# Side-chain replacements in a minibinder against a DUF3027 domain-containing protein

Target, a DUF3027 domain-containing protein: MTDAARPGSAEGRPWSGDDAGHNDACHQRWRQRLRRDTGGPGYREKWYDEQCGGCRYWIALRGELGRDYGACTHPGSAHDGQVRFEHDGCPVFTERADGSFG

Starting minibinder: GLSPEIKDEFMDLFKDMANLIKFYKELNGGSSEPTDEQLELIKEEILEIIKNSDYSEEDKAELVVLVDKFIELHKKNPGKLSGNKILAAVILQ

Here is the predicted structure of the unmutated complex.
């Protein structure tokens, strides 16, 4: 408790989405839990054409984490309400009309 | 086949290409596919990203080939294949 750094001493902590250190640490933890390296042994080849980041029901997280992660909002998916890696796949994938990703 | 490293690196470029394709569709009025000239502009932008990256020179050479194949499949299949299916065709072949 004698750490010189104190919360709020510089007008409070920024929102965590604007905190690069927080985002980097979060990305490192989530890579282990949520991301499968594309092309690695845990990545399924059928996922290349059904990726969550291209799904109609994908909503990217706000801020830096949204570059890799988003929420599934598909009511018929087992992943509804969960944070997903954008390159994960889903058997009920629904393509966006505009072809966008992310 | 392709190494896991190349597949992972190409997936990052795929995201950029998909969003550039969306950008050009919007310029064309929202439903028209990018023209062949617009697809070449997308390719040029992605090749510049590869050039300026910290990927190895061996990886850069492989990624250039994959980007070219992706763009050519789009040109040959206007409106017929989604970007995800073209990605799968490039990565799995």
């Amino acid at each position: 408790m004698t750490d010189a750094a104190r919360p709020g001493s510089a007008e409070g902590r920024p929102w965590s989405g604007d905190d690069a250190g927080h985002n980097d640490a979060c990305h490192q933890r989530w890579r282990q839990r949520l991301r499968r390296d594309t092309g690695g042994p845990g990545y399924r080849e059928k996922w290349y054409d059904e990726q969550c980041g291209g799904c109609r029901y994908w909503i990217a997280l706000r801020g830096e984490l949204g570059r890799d992660y988003g929420a599934c909002t598909h009511p018929g998916s087992a992943h509804d309400g969960q944070v997903r890696f954008e390159h994960d796949g889903c058997p009920v994938f629904t393509e966006r009309a505009d072809g966008s990703f992310g | 086949g392709l190494s896991p490293e190349i597949k992972d690196e190409f997936m990052d470029l795929f995201k950029d290409m998909a969003n550039l394709i969306k950008f050009y569709k919007e310029l064309n009025g929202g439903s028209s596919e990018p023209t062949d000239e617009q697809l070449e502009l997308i390719k040029e932008e992605i090749l510049e990203i590869i050039k300026n990256s910290d990927y190895s020179e061996e990886d850069k050479a492989e990624l250039v080939v994959l980007v070219d194949k992706f763009i050519e499949l789009h040109k040959k299949n206007p409106g017929k294949l989604s970007g995800n299916k073209i990605l799968a065709a490039v990565i799995l072949q």

All structures and binding outcomes here were computed predictions, and none was checked by experiment.

## 1. Mutant K7V/N84S

With K7V/N84S installed, the design was predicted to be an inferior binder to the starting sequence, which remained the current lead. Binder K7 in helix 1 had rested against target G39, and binder N84 in helix 4 against target D49. The mutant could not be placed reliably on the target. The shorter side chains may have lost this packing, but their effects could not be separated.

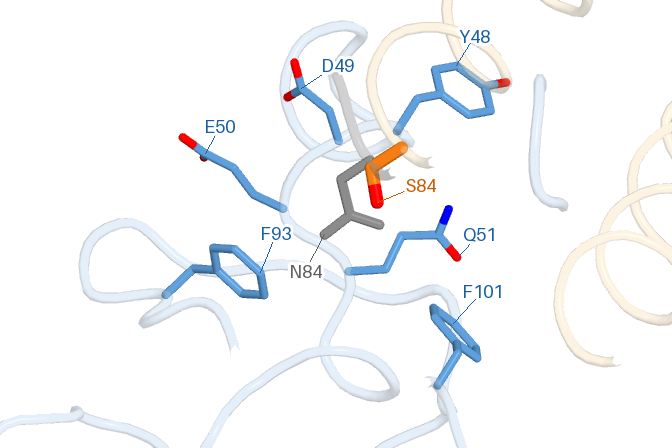
Binder N84S near target Y48, D49 and Q51, with the old side chain gray, the new one orange and target residues blue. These views use one predicted model apiece and draw its polar contacts as dashes; the text follows the consensus of the predictions, so the two can differ.

## 2. Mutant A88K

A88K on the binder sent predicted binding up against the current lead. A88, in helix 4, had only grazed target Y48 and D49. Lysine packed against both and formed a salt bridge with D49, suggesting that a long chain with a positive tip suited this aromatic and acidic patch. Binder N84 also gained a hydrogen bond to target E95. A88K was carried forward.

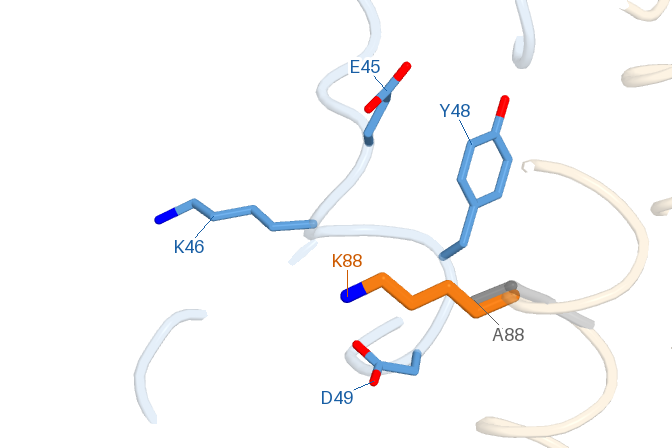
Binder A88K beside target Y48 and D49.

## 3. Mutant K22A/N84Q

What happened with K22A/N84Q was that predicted binding rose sharply. In helix 1, alanine kept the lysine's packing against target D98 and S100, while binder E26 no longer sat near the like-charged target D98. Glutamine at binder position 84 traded a hydrogen bond to target E95 for one to the Y48 backbone, and extended its packing from target D49 to Q51 and F93. Its extra reach plausibly helped, although neither replacement was tested alone. Both entered the current lead.

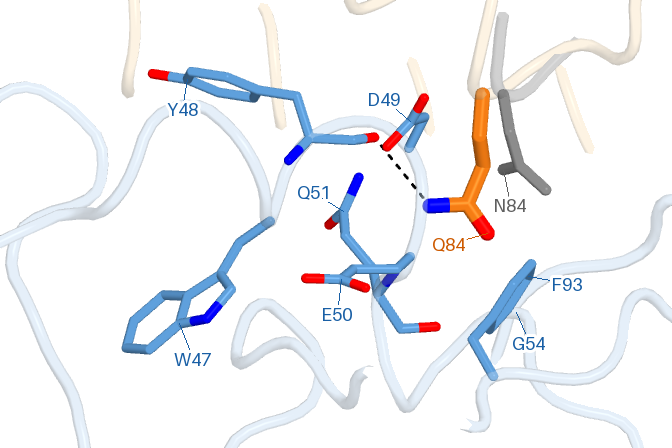
Binder N84Q among target Y48, D49, Q51 and F93.

## 4. Mutant D8S

Computed binding strength for the D8S mutant seemed far lower than for the current lead. Binder D8, in helix 1, had hydrogen-bonded to the target T38 side chain and the backbone of T38 and G39, despite lying near the acidic target D37. No dependable binding arrangement emerged for the mutant, perhaps because serine was too short to maintain these bonds. D8 stayed.

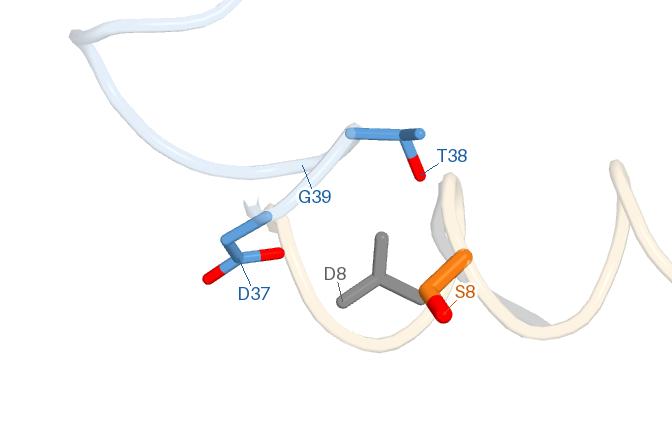
Binder D8S, overlaid on the earlier design's pose, near target D37, T38 and G39.

## 5. Mutant M11F

With M11F installed, the binder was modelled as inferior to the current lead. M11, in helix 1, had nestled against target T38, Y48 and H87. Phenylalanine kept these partners and added target Y43 and Q51, so the contacts did not explain the decline. A rigid ring may have fitted less comfortably than the flexible methionine, which was retained.

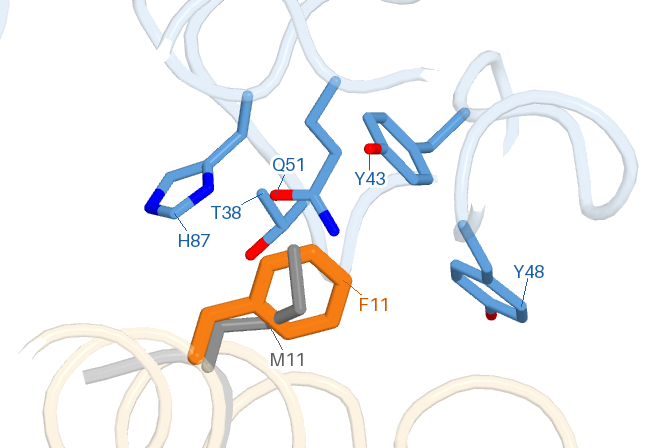
Binder M11F among target T38, Y43, Y48, Q51 and H87.

## 6. Mutant Q84D

Q84D on the binder sent predicted binding steeply down. Glutamine had hydrogen-bonded to the target Y48 backbone and lain against D49, Q51 and F93, whereas the mutant's position on the target was uncertain. Aspartate is shorter, lacks the amide hydrogen-bond donor and would bring negative charge near target D49 and E50, any of which could have hurt. Q84 was kept.

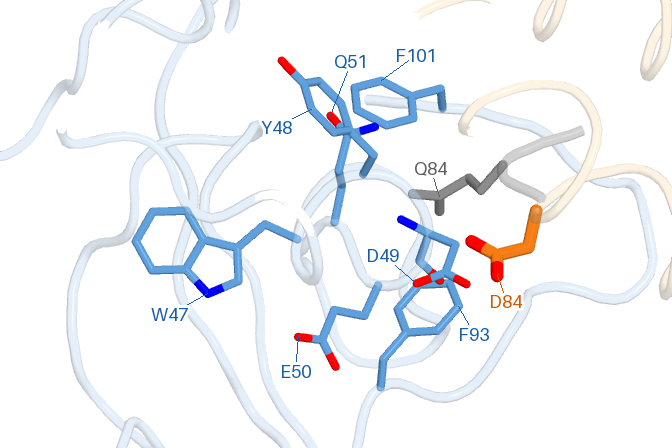
Binder Q84D, overlaid on the earlier design's pose, near target Y48, D49, E50 and Q51.

## 7. Mutant D8N/K15W

What followed D8N/K15W was a large fall in predicted binding. Binder K15, in helix 1, had formed a salt bridge with target E86 and a hydrogen bond to the R67 backbone. Tryptophan lay against target R67, F101 and G102 but made neither polar interaction. Binder N8 still bonded to target T38, though no longer to G39. The lost lysine interactions were a plausible cause, but D8N may have contributed. Neither was adopted.

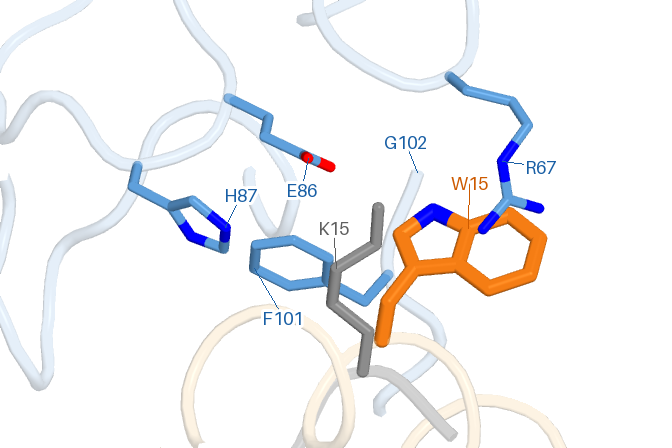
Binder K15W near target R67, E86, F101 and G102.

## 8. Mutant S31D/G83N

Modelled binding strength for the S31D/G83N mutant seemed higher than for the current lead. Binder G83, in helix 4, had scarcely reached target E95, whereas asparagine hydrogen-bonded to the target G99 backbone. Its neighbour Q84 also gained a bond to the backbone of target E50. Binder loop position 31 made no lasting target contact before or after, so G83N was the likelier contributor, though it was not isolated. Both were carried forward.

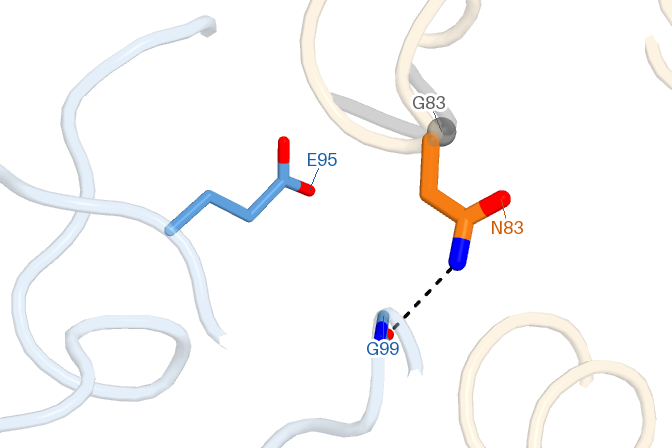
Binder G83N beside target E95 and G99.

## 9. Mutant A22K/K88A

With A22K/K88A installed, the design was expected to be a far inferior binder. Both replacements restored starting residues. Binder A88 still touched target Y48 but lost the salt bridge to D49. Binder K22 met target D98 and S100 as alanine had, yet binder E26 again approached the like-charged D98, and binder K25 stopped packing against it. Charge pairing apparently suffered at both sites, and the current lead stood.

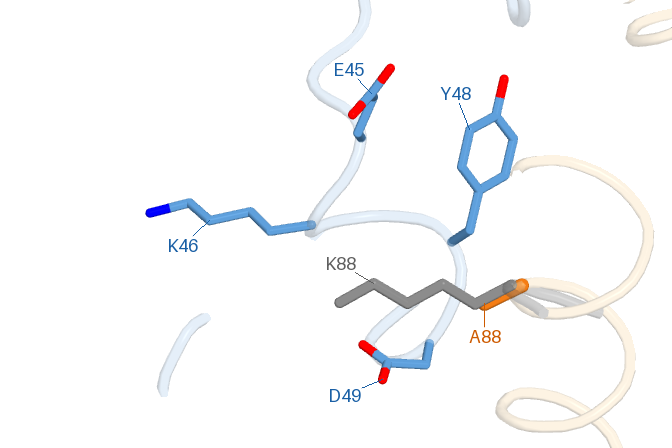
Binder K88A beside target Y48 and D49.

## 10. Mutant K15V/A22Y

K15V/A22Y on the binder left predicted binding far below the current lead. Valine retained contact with target F101 but gave up the E86 salt bridge and the R67 backbone bond. Tyrosine reached the same target residues as alanine, while binder K25 lost its hold on target A97 and D98. Removing K15 had again coincided with a large loss, although the bulk of tyrosine may also have mattered. Both were discarded.

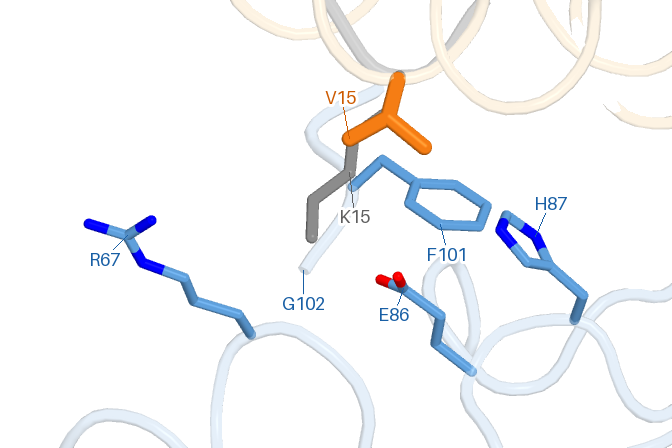
Binder K15V near target R67, E86 and F101.

## 11. Mutant M11L/L87A

What happened to predicted binding with M11L/L87A was that it went down. Leucine at binder position 11 kept methionine's partners, target T38, Y48 and H87. In helix 4, trimming binder L87 to alanine removed its contact with target Y48. Reduced hydrophobic cover on that ring was a reasonable explanation, but the branched shape of L11 could also have played a part. Neither was kept.

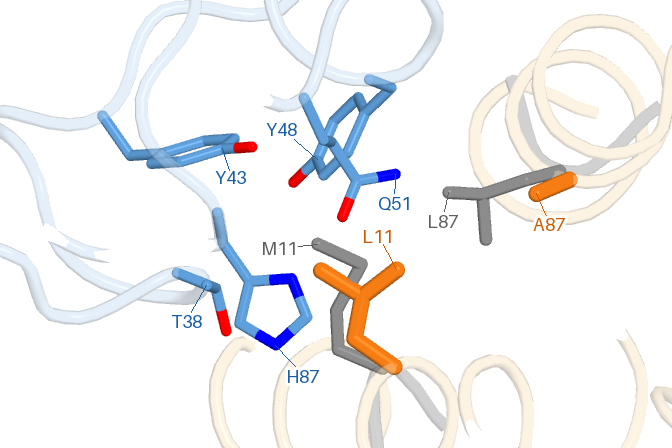
Binder M11L/L87A near target T38, Y48 and H87.

## 12. Mutant N83Y

Predicted binding strength for the N83Y mutant seemed much lower than for the current lead. The hydrogen bond to the target G99 backbone persisted, and tyrosine added packing there and a bond to the S100 backbone. Elsewhere, however, binder S82 lost its bond to target E95, and binder K25 and L87 lost their packing against target D98 and Y48, respectively. The large ring may have unsettled the surrounding interface. N83 stayed.

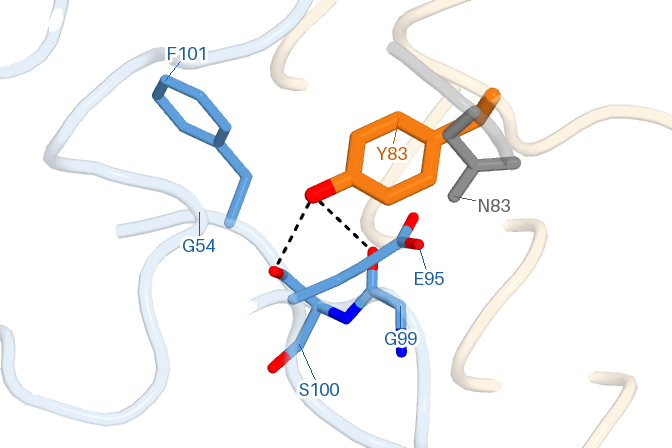
Binder N83Y near target E95, G99 and S100.

## 13. Mutant M11E

With M11E installed, the binder was predicted to be greatly inferior. Glutamate hydrogen-bonded to target T38 and Q51 and still touched H87, but it lost methionine's contact with target Y48, as did binder L87. The new bonds probably could not repay the cost of placing a charge in a partly nonpolar site. The current lead kept M11.

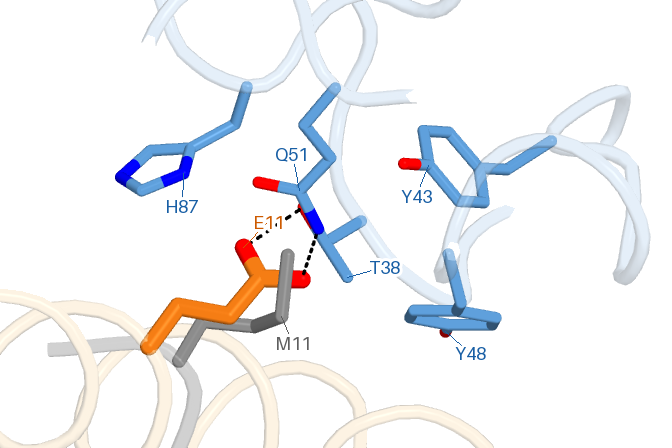
Binder M11E among target T38, Y48, Q51 and H87.

## 14. Mutant N83R/K88L

N83R/K88L on the binder drove computed binding sharply down. Arginine lost asparagine's bond to the target G99 backbone and only skimmed the acidic E95 and D98, forming no salt bridge. Leucine preserved packing against target Y48 but could not pair with the charge of D49. Binder K85 gained a backbone hydrogen bond to target D49, apparently too little to compensate. Both replacements were dropped.

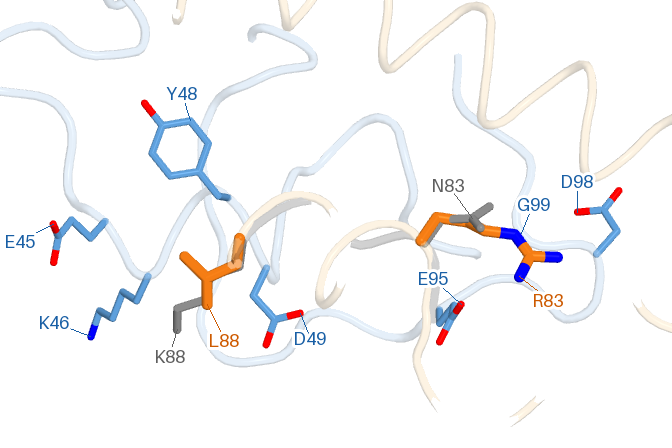
Binder N83R/K88L near target Y48, D49, E95, D98 and G99.

## 15. Mutant D8S/S82D

What came of D8S/S82D was a steep drop in predicted binding. Binder S8 lost the hydrogen bond to target T38 and merely brushed R35. At binder loop position 82, aspartate exchanged serine's hydrogen bond to target E95 for a close approach of negative charges. D8S alone had already been very costly in an earlier lead, so the share due to this repulsion was unclear. Neither was retained.

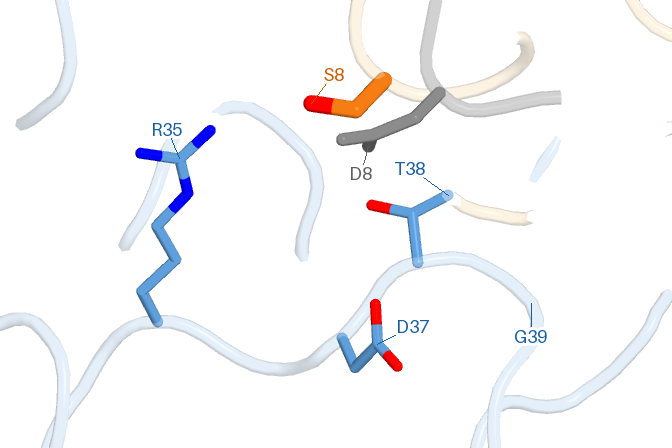
Binder D8S near target R35, D37 and T38.

## 16. Mutant M11L/K88M

Expected binding strength for the M11L/K88M mutant was far lower than for the current lead. Binder L11 again kept contact with target T38, Y48 and H87. Binder M88 lay against target Y48 and D49 as lysine had, but without the salt bridge. This suggested that charge mattered at position 88 beyond length alone, although M11L was never tested separately. The current lead was unchanged.

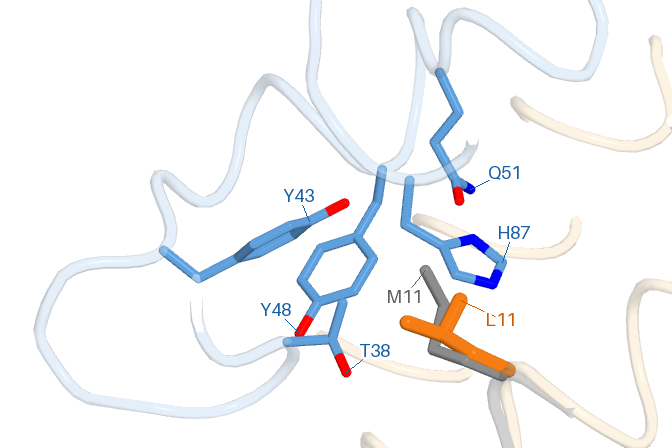
Binder M11L among target T38, Y48 and H87.

## 17. Mutant D8H/N19S

With D8H/N19S installed, the design was modelled as an inferior binder. Histidine hardly reached target D37 and T38, and the hydrogen bond to T38 disappeared. Binder N19, in helix 1, had packed against target F101 and bonded to its backbone, whereas the shorter serine made only glancing contact. Either loss could have accounted for the decline, and neither replacement was kept.

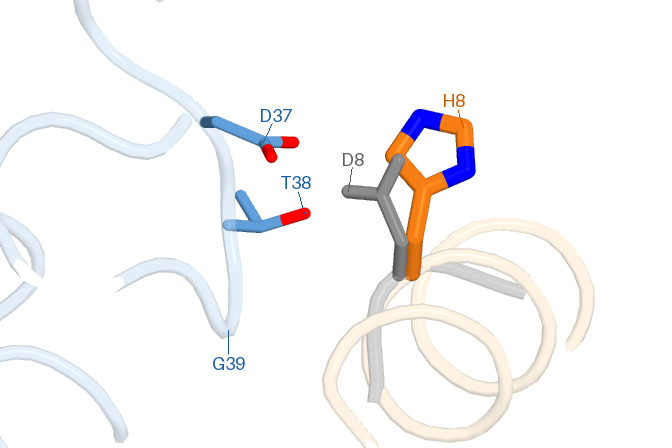
Binder D8H near target D37, T38 and G39.

## Final design

The best design was mutant 8, which carried K22A/S31D/G83N/N84Q/A88K. It was predicted to bind far better than the starting minibinder, and its interface was modelled with confidence.

Final sequence: GLSPEIKDEFMDLFKDMANLIAFYKELNGGDSEPTDEQLELIKEEILEIIKNSDYSEEDKAELVVLVDKFIELHKKNPGKLSNQKILKAVILQ

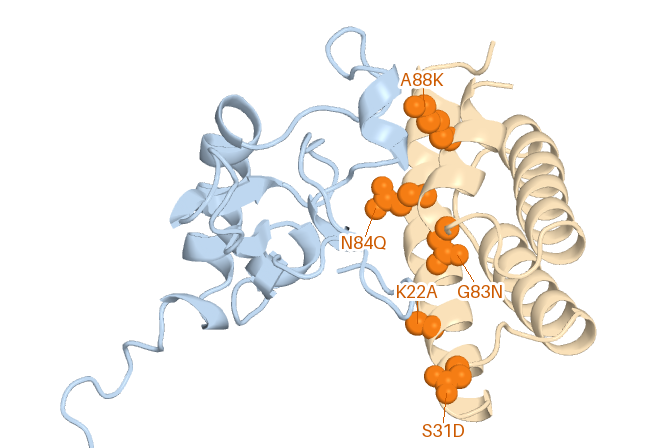
The final complex, with the target pale blue, the binder pale orange and the side chains that differ from the start as orange spheres.

## What this target wanted from a binder

The predictions favored an interface carried by binder helices 1 and 4. On helix 1, they preferred aspartate at position 8 to hydrogen-bond with target T38, and flexible, nonpolar methionine at 11 against target Y48 and H87. Paired replacements also supported lysine at 15 for target E86 and the R67 backbone, asparagine at 19 for target F101, and a small residue at 22 beside target D98.

On helix 4, they favored neutral amides able to reach the target backbone, with asparagine at 83 and glutamine at 84, preceded by a loop serine at 82 facing target E95. Lysine at 88, the only replacement to improve predicted binding on its own, joined binder K85 in pairing with target D49, while binder L87, I91 and L92 covered target Y48.

The predictions disfavored acidic residues at binder positions 11 and 84, the aromatic rings tried at 11 and 83, and serine at 8. On the less direct evidence of paired replacements, they also argued against an acid at 82, trimming L87, or removing the positive charge at 15 or 88. Added bulk that reached more target residues was less favored than side chains matched to their site in length and charge.